# Design review: a nanobody against Aliarcobacter butzleri holo-[acyl-carrier-protein] synthase

Target sequence: MIGIDITSTDRIKKMYEKFGDKFYEKFLNPDEIELIKKPETAAGFWAAKEAASKAIGTGIGGSCSFHDIKIKKDALGAPKIKYKKEIRKKFGIKKSHLTITHDAGFAIAVVVNVLKKK

Starting nanobody (VHH): QVQLVESGGALVQPGGSLRLSCAASGFIFSDNPMRWYRQAPGKEREWVAGITSIDSITSYEDSVEGRFTISRDDARNTVYLQMNSLKPEDTAVYYCTKKKDSRSWDPNALYWGQGTQVTVSS

The site is a charged stretch of helices and loops from target Lys13 to Pro39, joined by His67 and Lys72. The target's acidic Asp21, Glu25, Asp31 and Glu34 offer polar partners, while its Tyr16 and Pro30 offer packing surface. Numbering is sequential along each chain rather than by an antibody scheme.

All structures and all shifts in binding described here are computed, and none has been checked by measurement. Each variant is built on and compared with the incumbent, the best design so far.

## CDR2 and CDR1 around target Pro30 and Glu34

Ser59Thr, in CDR2, is predicted to weaken binding. Serine lies against target Pro30 and Asp31 and hydrogen-bonds to the latter. Threonine keeps these contacts and adds others with target Asn29 and the Asp31 backbone, so the contacts do not explain the loss.

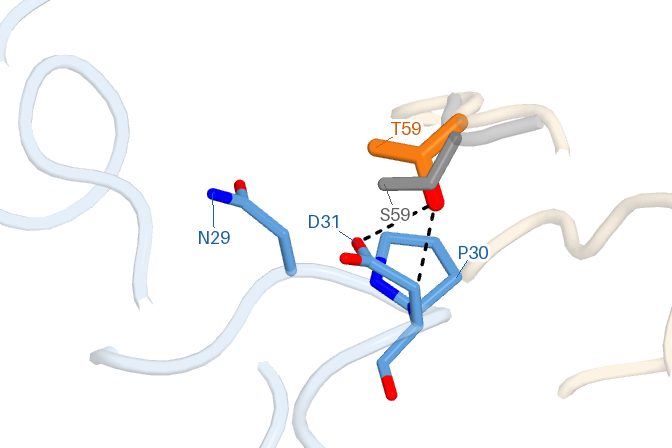
Ser59Thr beside target Asn29, Pro30 and Asp31, with the old side chain gray, the new one orange and target residues blue. These views use one predicted model apiece and draw its polar contacts as dashes; some don't hold up in repeat predictions, and the text doesn't count them.

With Ile51Phe + Ile57Gln, both in CDR2, computed binding goes down sharply. In the incumbent, Ile51 grazes target Pro30 and Ile57 rests on target His67. The variant has no reliable bound model, and the cost of the added ring cannot be separated from that of the polar amide.

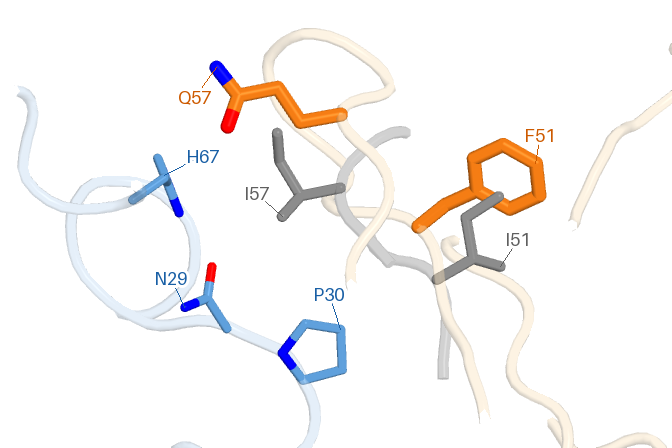
Ile51Phe + Ile57Gln with target Asn29, Pro30 and His67.

Arg35Tyr + Ser59Met is predicted to weaken binding greatly. It removes both the CDR1 arginine that forms a salt bridge with target Glu34 and the hydroxyl that bonds to target Asp31. The binder can no longer be placed with confidence.

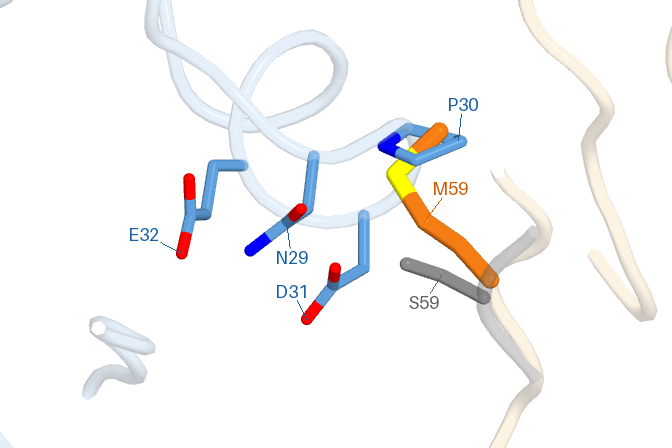
Ser59Met, laid onto the earlier pose, near target Asn29, Pro30, Asp31 and Glu32.

Arg35Tyr alone also sends computed binding far down and leaves the pose uncertain. Neutral tyrosine cannot replace the charge pairing with target Glu34, which suggests that this salt bridge is an anchor.

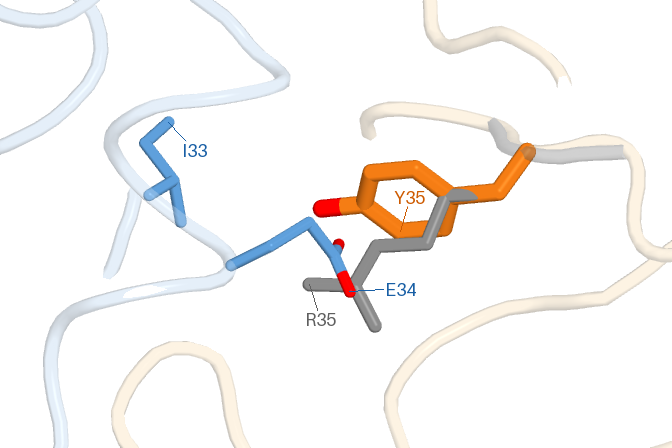
Arg35Tyr, laid onto the earlier pose, beside target Ile33 and Glu34.

## CDR3 around target Tyr16 and Asp21

Computed binding goes down with Ser102Tyr. The backbone hydrogen bonds to target Tyr16 and Asp21 persist, while packing shifts from Asp21 to Gly20. Binder Arg35 even gains a salt bridge to target Asp21, leaving no clear cause for the decline.

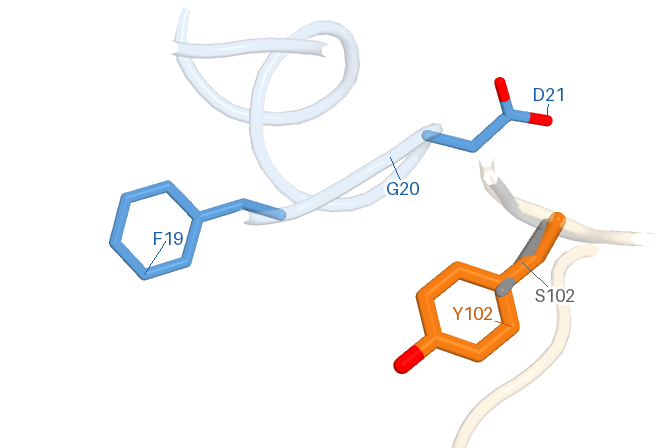
Ser102Tyr with target Phe19, Gly20 and Asp21.

Lys99Arg + Leu110Ala is predicted to strengthen binding and becomes the incumbent. Arginine keeps lysine's hydrogen bond to target Tyr16 and salt bridge to Asp21, and also reaches target Ile33. Elsewhere, binder Pro33 meets target Asp21 and binder Trp105 meets target Lys13, while binder Ser102 loses its backbone bond to Asp21. The broader guanidinium group is a plausible source of the gain, since neither residue at 110 holds a steady contact, but the changes are not tested separately.

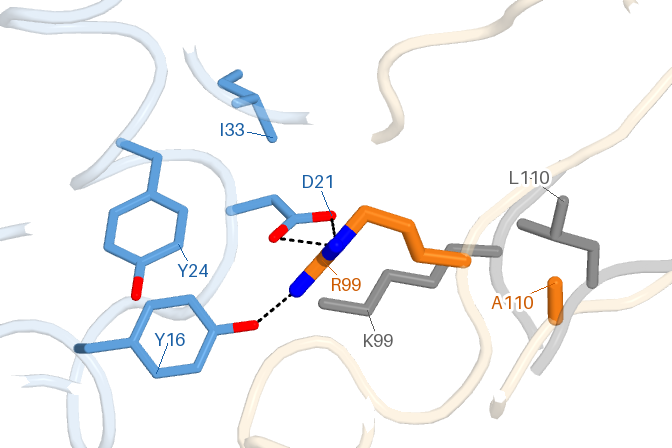
Lys99Arg + Leu110Ala with target Tyr16, Asp21, Tyr24 and Ile33.

## The target Glu25 patch and the CDR3 flank

Thr52Lys + Arg103Lys brings computed binding down. In CDR2, Lys52 keeps threonine's packing on target Glu25 and Pro30 and adds hydrogen bonds to His67 and the Glu25 backbone, but binder Ile54 loses its backbone bond to Glu25. In CDR3, Lys103 still touches target Glu17 but lacks arginine's bonds to the Glu17 and Lys18 backbone. Either loss may outweigh the additions.

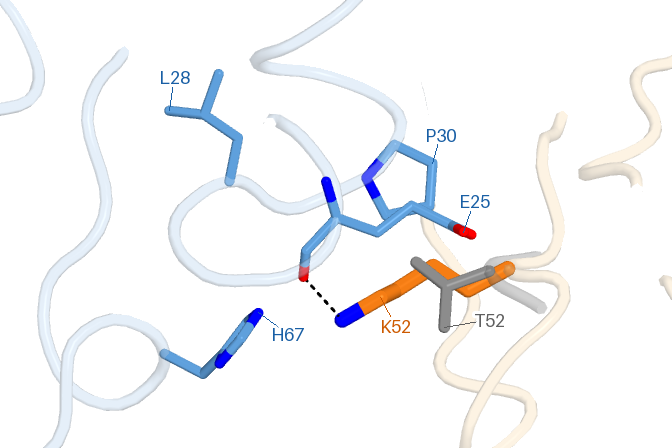
Thr52Lys among target Glu25, Leu28, Pro30 and His67.

Thr52Arg + Ile54Phe is predicted to weaken binding severely, and no dependable complex emerges. Both original residues contact target Glu25, Thr52 by packing and Ile54 through its backbone. Larger side chains may crowd this close approach.

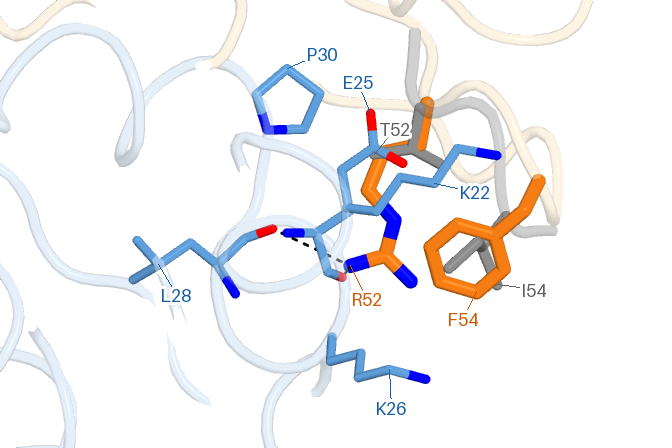
Thr52Arg + Ile54Phe near target Lys22, Glu25, Lys26 and Pro30.

Trp105Ile, in CDR3, leaves computed binding about the same. Tryptophan spreads across target Lys13, Tyr16, Tyr24, Ile36, Lys38 and Pro39, whereas isoleucine makes no lasting contact. A new hydrogen bond from binder Asn108 to target Lys37 may compensate, or the ring may contribute less than its footprint suggests. Trp105 stays.

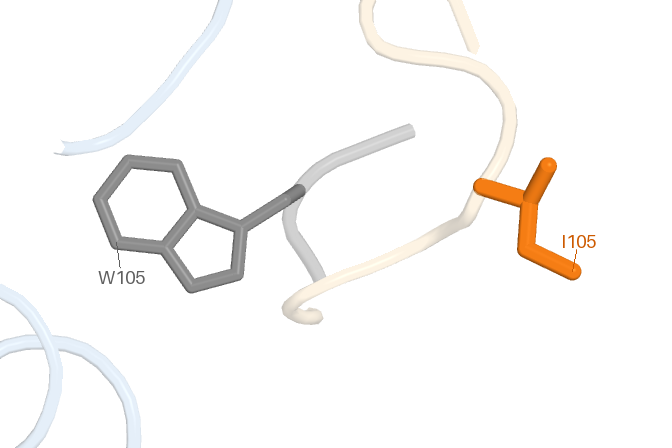
Trp105Ile, with the old binder laid onto the new pose and no target residue near enough to draw.

Computed binding holds level with Thr58Arg, which is not kept. Either side chain at this CDR2 position only brushes target Pro30, and the added charge finds no acidic partner.

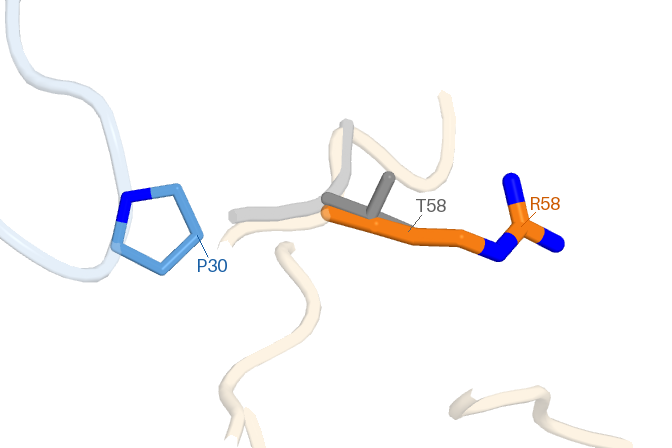
Thr58Arg beside target Pro30.

With Pro33Lys + Ile54Phe, computed binding goes down steeply and the binding mode is unresolved. CDR1's Pro33 sits against target Asp21 and Glu25, where lysine would suit the charge but may lack room. Ile54Phe, now present in two heavy losses, could equally be responsible.

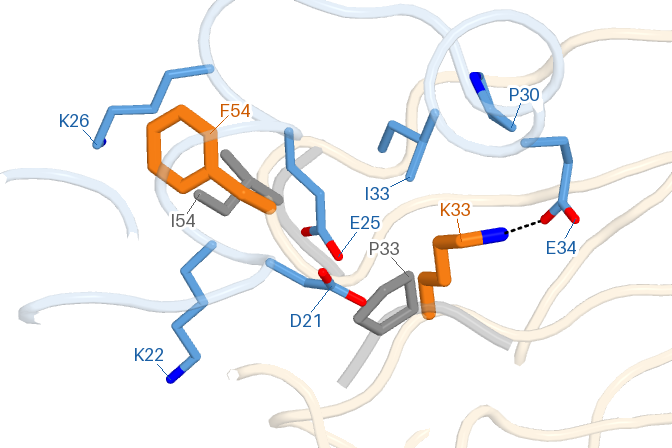
Pro33Lys + Ile54Phe near target Asp21, Lys22, Glu25 and Glu34.

Pro107Gly, in CDR3, makes little difference to computed binding and is set aside. Proline's packing against target Lys37 disappears, perhaps offset by a hydrogen bond from binder Asn108 to the same lysine.

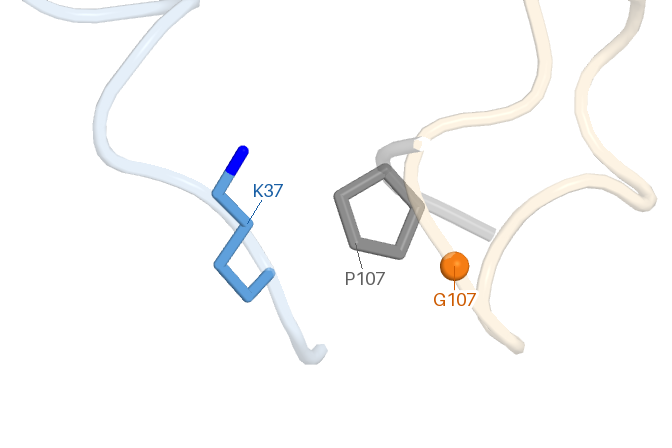
Pro107Gly beside target Lys37.

## CDR1 and CDR2 along target Asp21 to Glu34

Arg35Ile + Thr52Gln is predicted to weaken binding drastically, with no trustworthy pose. Losing the salt bridge to target Glu34 would fit the Arg35Tyr result, although glutamine may also disturb the packing that threonine makes with target Glu25 and Pro30.

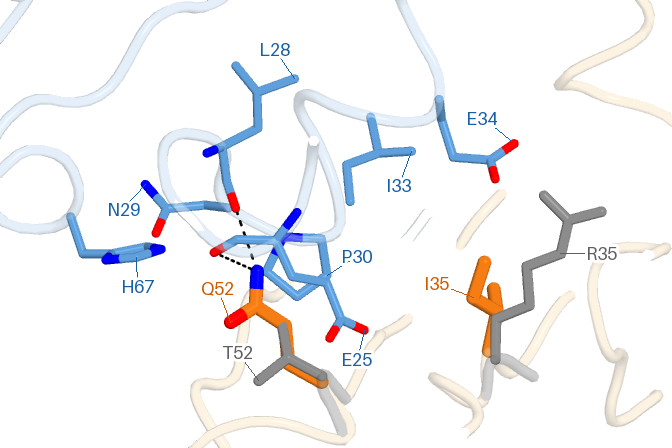
Arg35Ile + Thr52Gln near target Glu25, Pro30, Glu34 and His67.

Computed binding goes down with Ile51Val + Ser53His. Position 51 remains at the fringe of target Pro30. Histidine preserves serine's hydrogen bonds to target Glu25 and adds packing on Glu25 and Lys22, but the binder's own Asp31 loses its packing and salt bridge with that lysine. The ring may be displacing a more useful interaction.

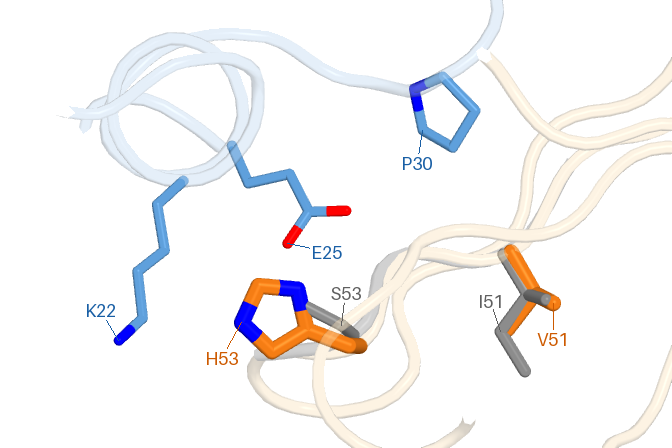
Ile51Val + Ser53His with target Lys22, Glu25 and Pro30.

Ser59Tyr is predicted to weaken binding greatly and yields no convincing placement. Together with the smaller loss for threonine, this suggests that serine occupies a tight space at target Pro30 and Asp31.

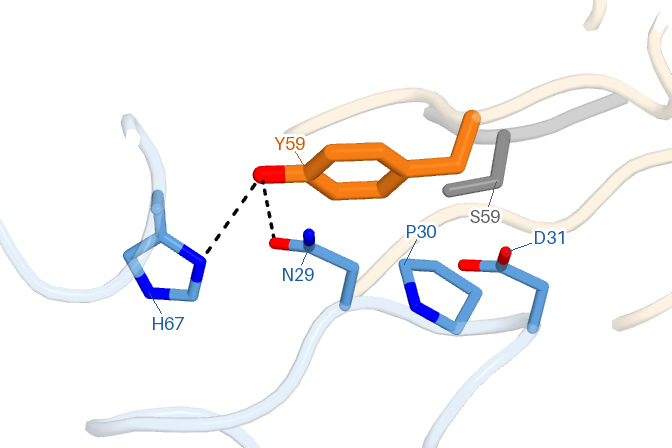
Ser59Tyr near target Asn29, Pro30, Asp31 and His67.

With Pro33Ala, computed binding goes up sharply, and this variant becomes the incumbent. Proline presses on target Asp21 and Glu25, whereas alanine scarcely reaches Glu25; elsewhere, binder Arg103 gains packing on target Gly20. These contacts hardly account for so large a gain. A smaller residue may relieve crowding, or removing proline's backbone constraint may let CDR1 settle better.

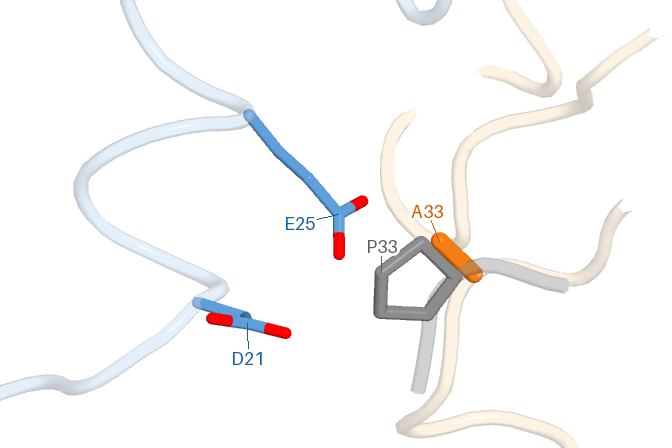
Pro33Ala beside target Asp21 and Glu25.

## CDR2 and CDR3 on either side of the site

Ile51Val alone leaves computed binding essentially unchanged and is not adopted. Both residues merely skim target Pro30. This points to histidine as the likelier cause of the Ile51Val + Ser53His loss, although the incumbent has since changed.

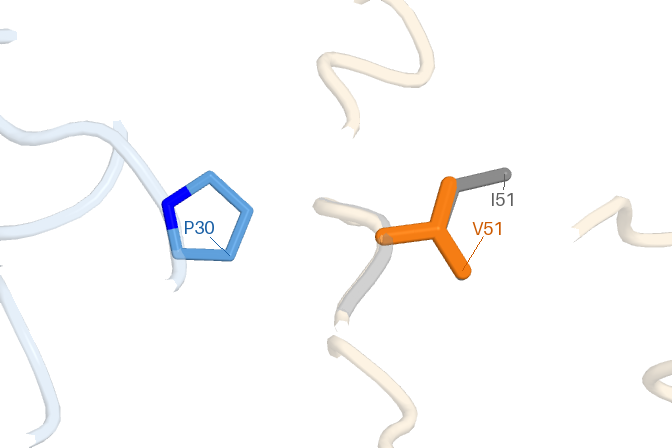
Ile51Val beside target Pro30.

Pro107Leu has no clear effect on computed binding, so proline stays. Leucine gives up the contact with target Lys37, while binder Arg103 picks up packing on target Phe19. As with glycine, proline's contact appears dispensable.

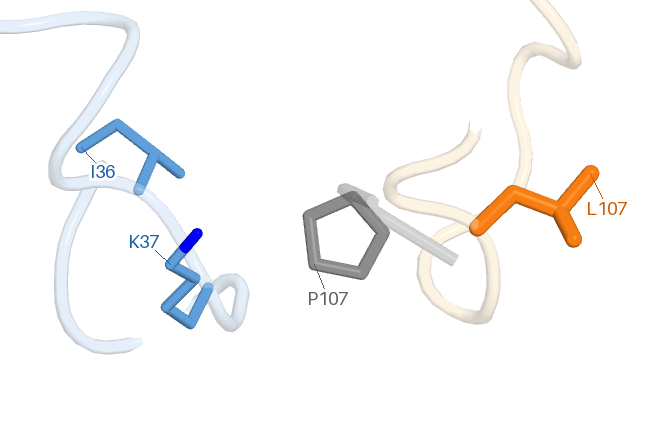
Pro107Leu near target Ile36 and Lys37.

Ile57Ser + Arg103Pro drives computed binding far down. Serine loses isoleucine's packing on target His67 and only grazes Pro30. Proline loses arginine's packing on target Glu17 and Gly20 and its hydrogen bond to the Phe19 backbone, leaving a faint touch on Tyr16. Binder Ile54 gains packing on target Glu25, apparently too little to compensate. Neither change can be blamed alone.

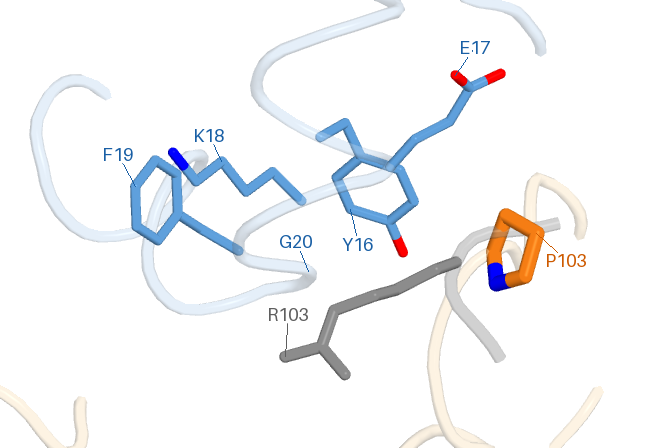
Arg103Pro alongside target Tyr16 through Gly20.

## The whole interface

The best design overall is Pro33Ala + Lys99Arg + Leu110Ala, with a confidently modelled interface and computed binding far above that of the start.

Final sequence: QVQLVESGGALVQPGGSLRLSCAASGFIFSDNAMRWYRQAPGKEREWVAGITSIDSITSYEDSVEGRFTISRDDARNTVYLQMNSLKPEDTAVYYCTKRKDSRSWDPNAAYWGQGTQVTVSS

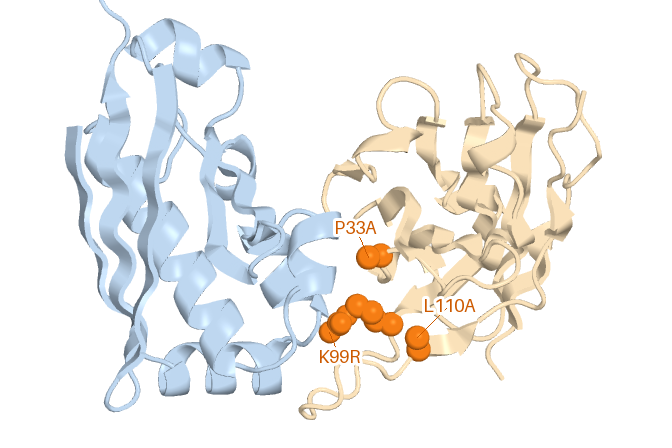
The final complex, with the target pale blue, the binder pale orange and the side chains of Pro33Ala + Lys99Arg + Leu110Ala as orange spheres.

The predictions favor positive side chains placed directly at the target's acids: binder Arg35 at Glu34 and Arg99 at Asp21, the latter supported only together with Ala110. They also favor small residues where the fit seems close: alanine at 33, serine at 59 against target Asp31, and probably serine at 53 against target Glu25.

Binder Thr52, Ile54, Ile57 and Arg103 are worth keeping for their packing and hydrogen bonds, though the evidence comes from paired changes. Several modelled contacts remain untested by substitution: binder Asp31 and Asp62 pair with target Lys22 and Lys72, and framework Tyr37 and Trp47 meet target Glu34. Positions 58, 105 and 107 tolerate the changes tried without benefit, as 51 tolerates valine.

The predictions argue against removing the charge at 35, adding bulk at 59 or across 52 to 54, and placing tyrosine at 102. On this target they favor a compact fit with well-placed charges over simply adding contacts.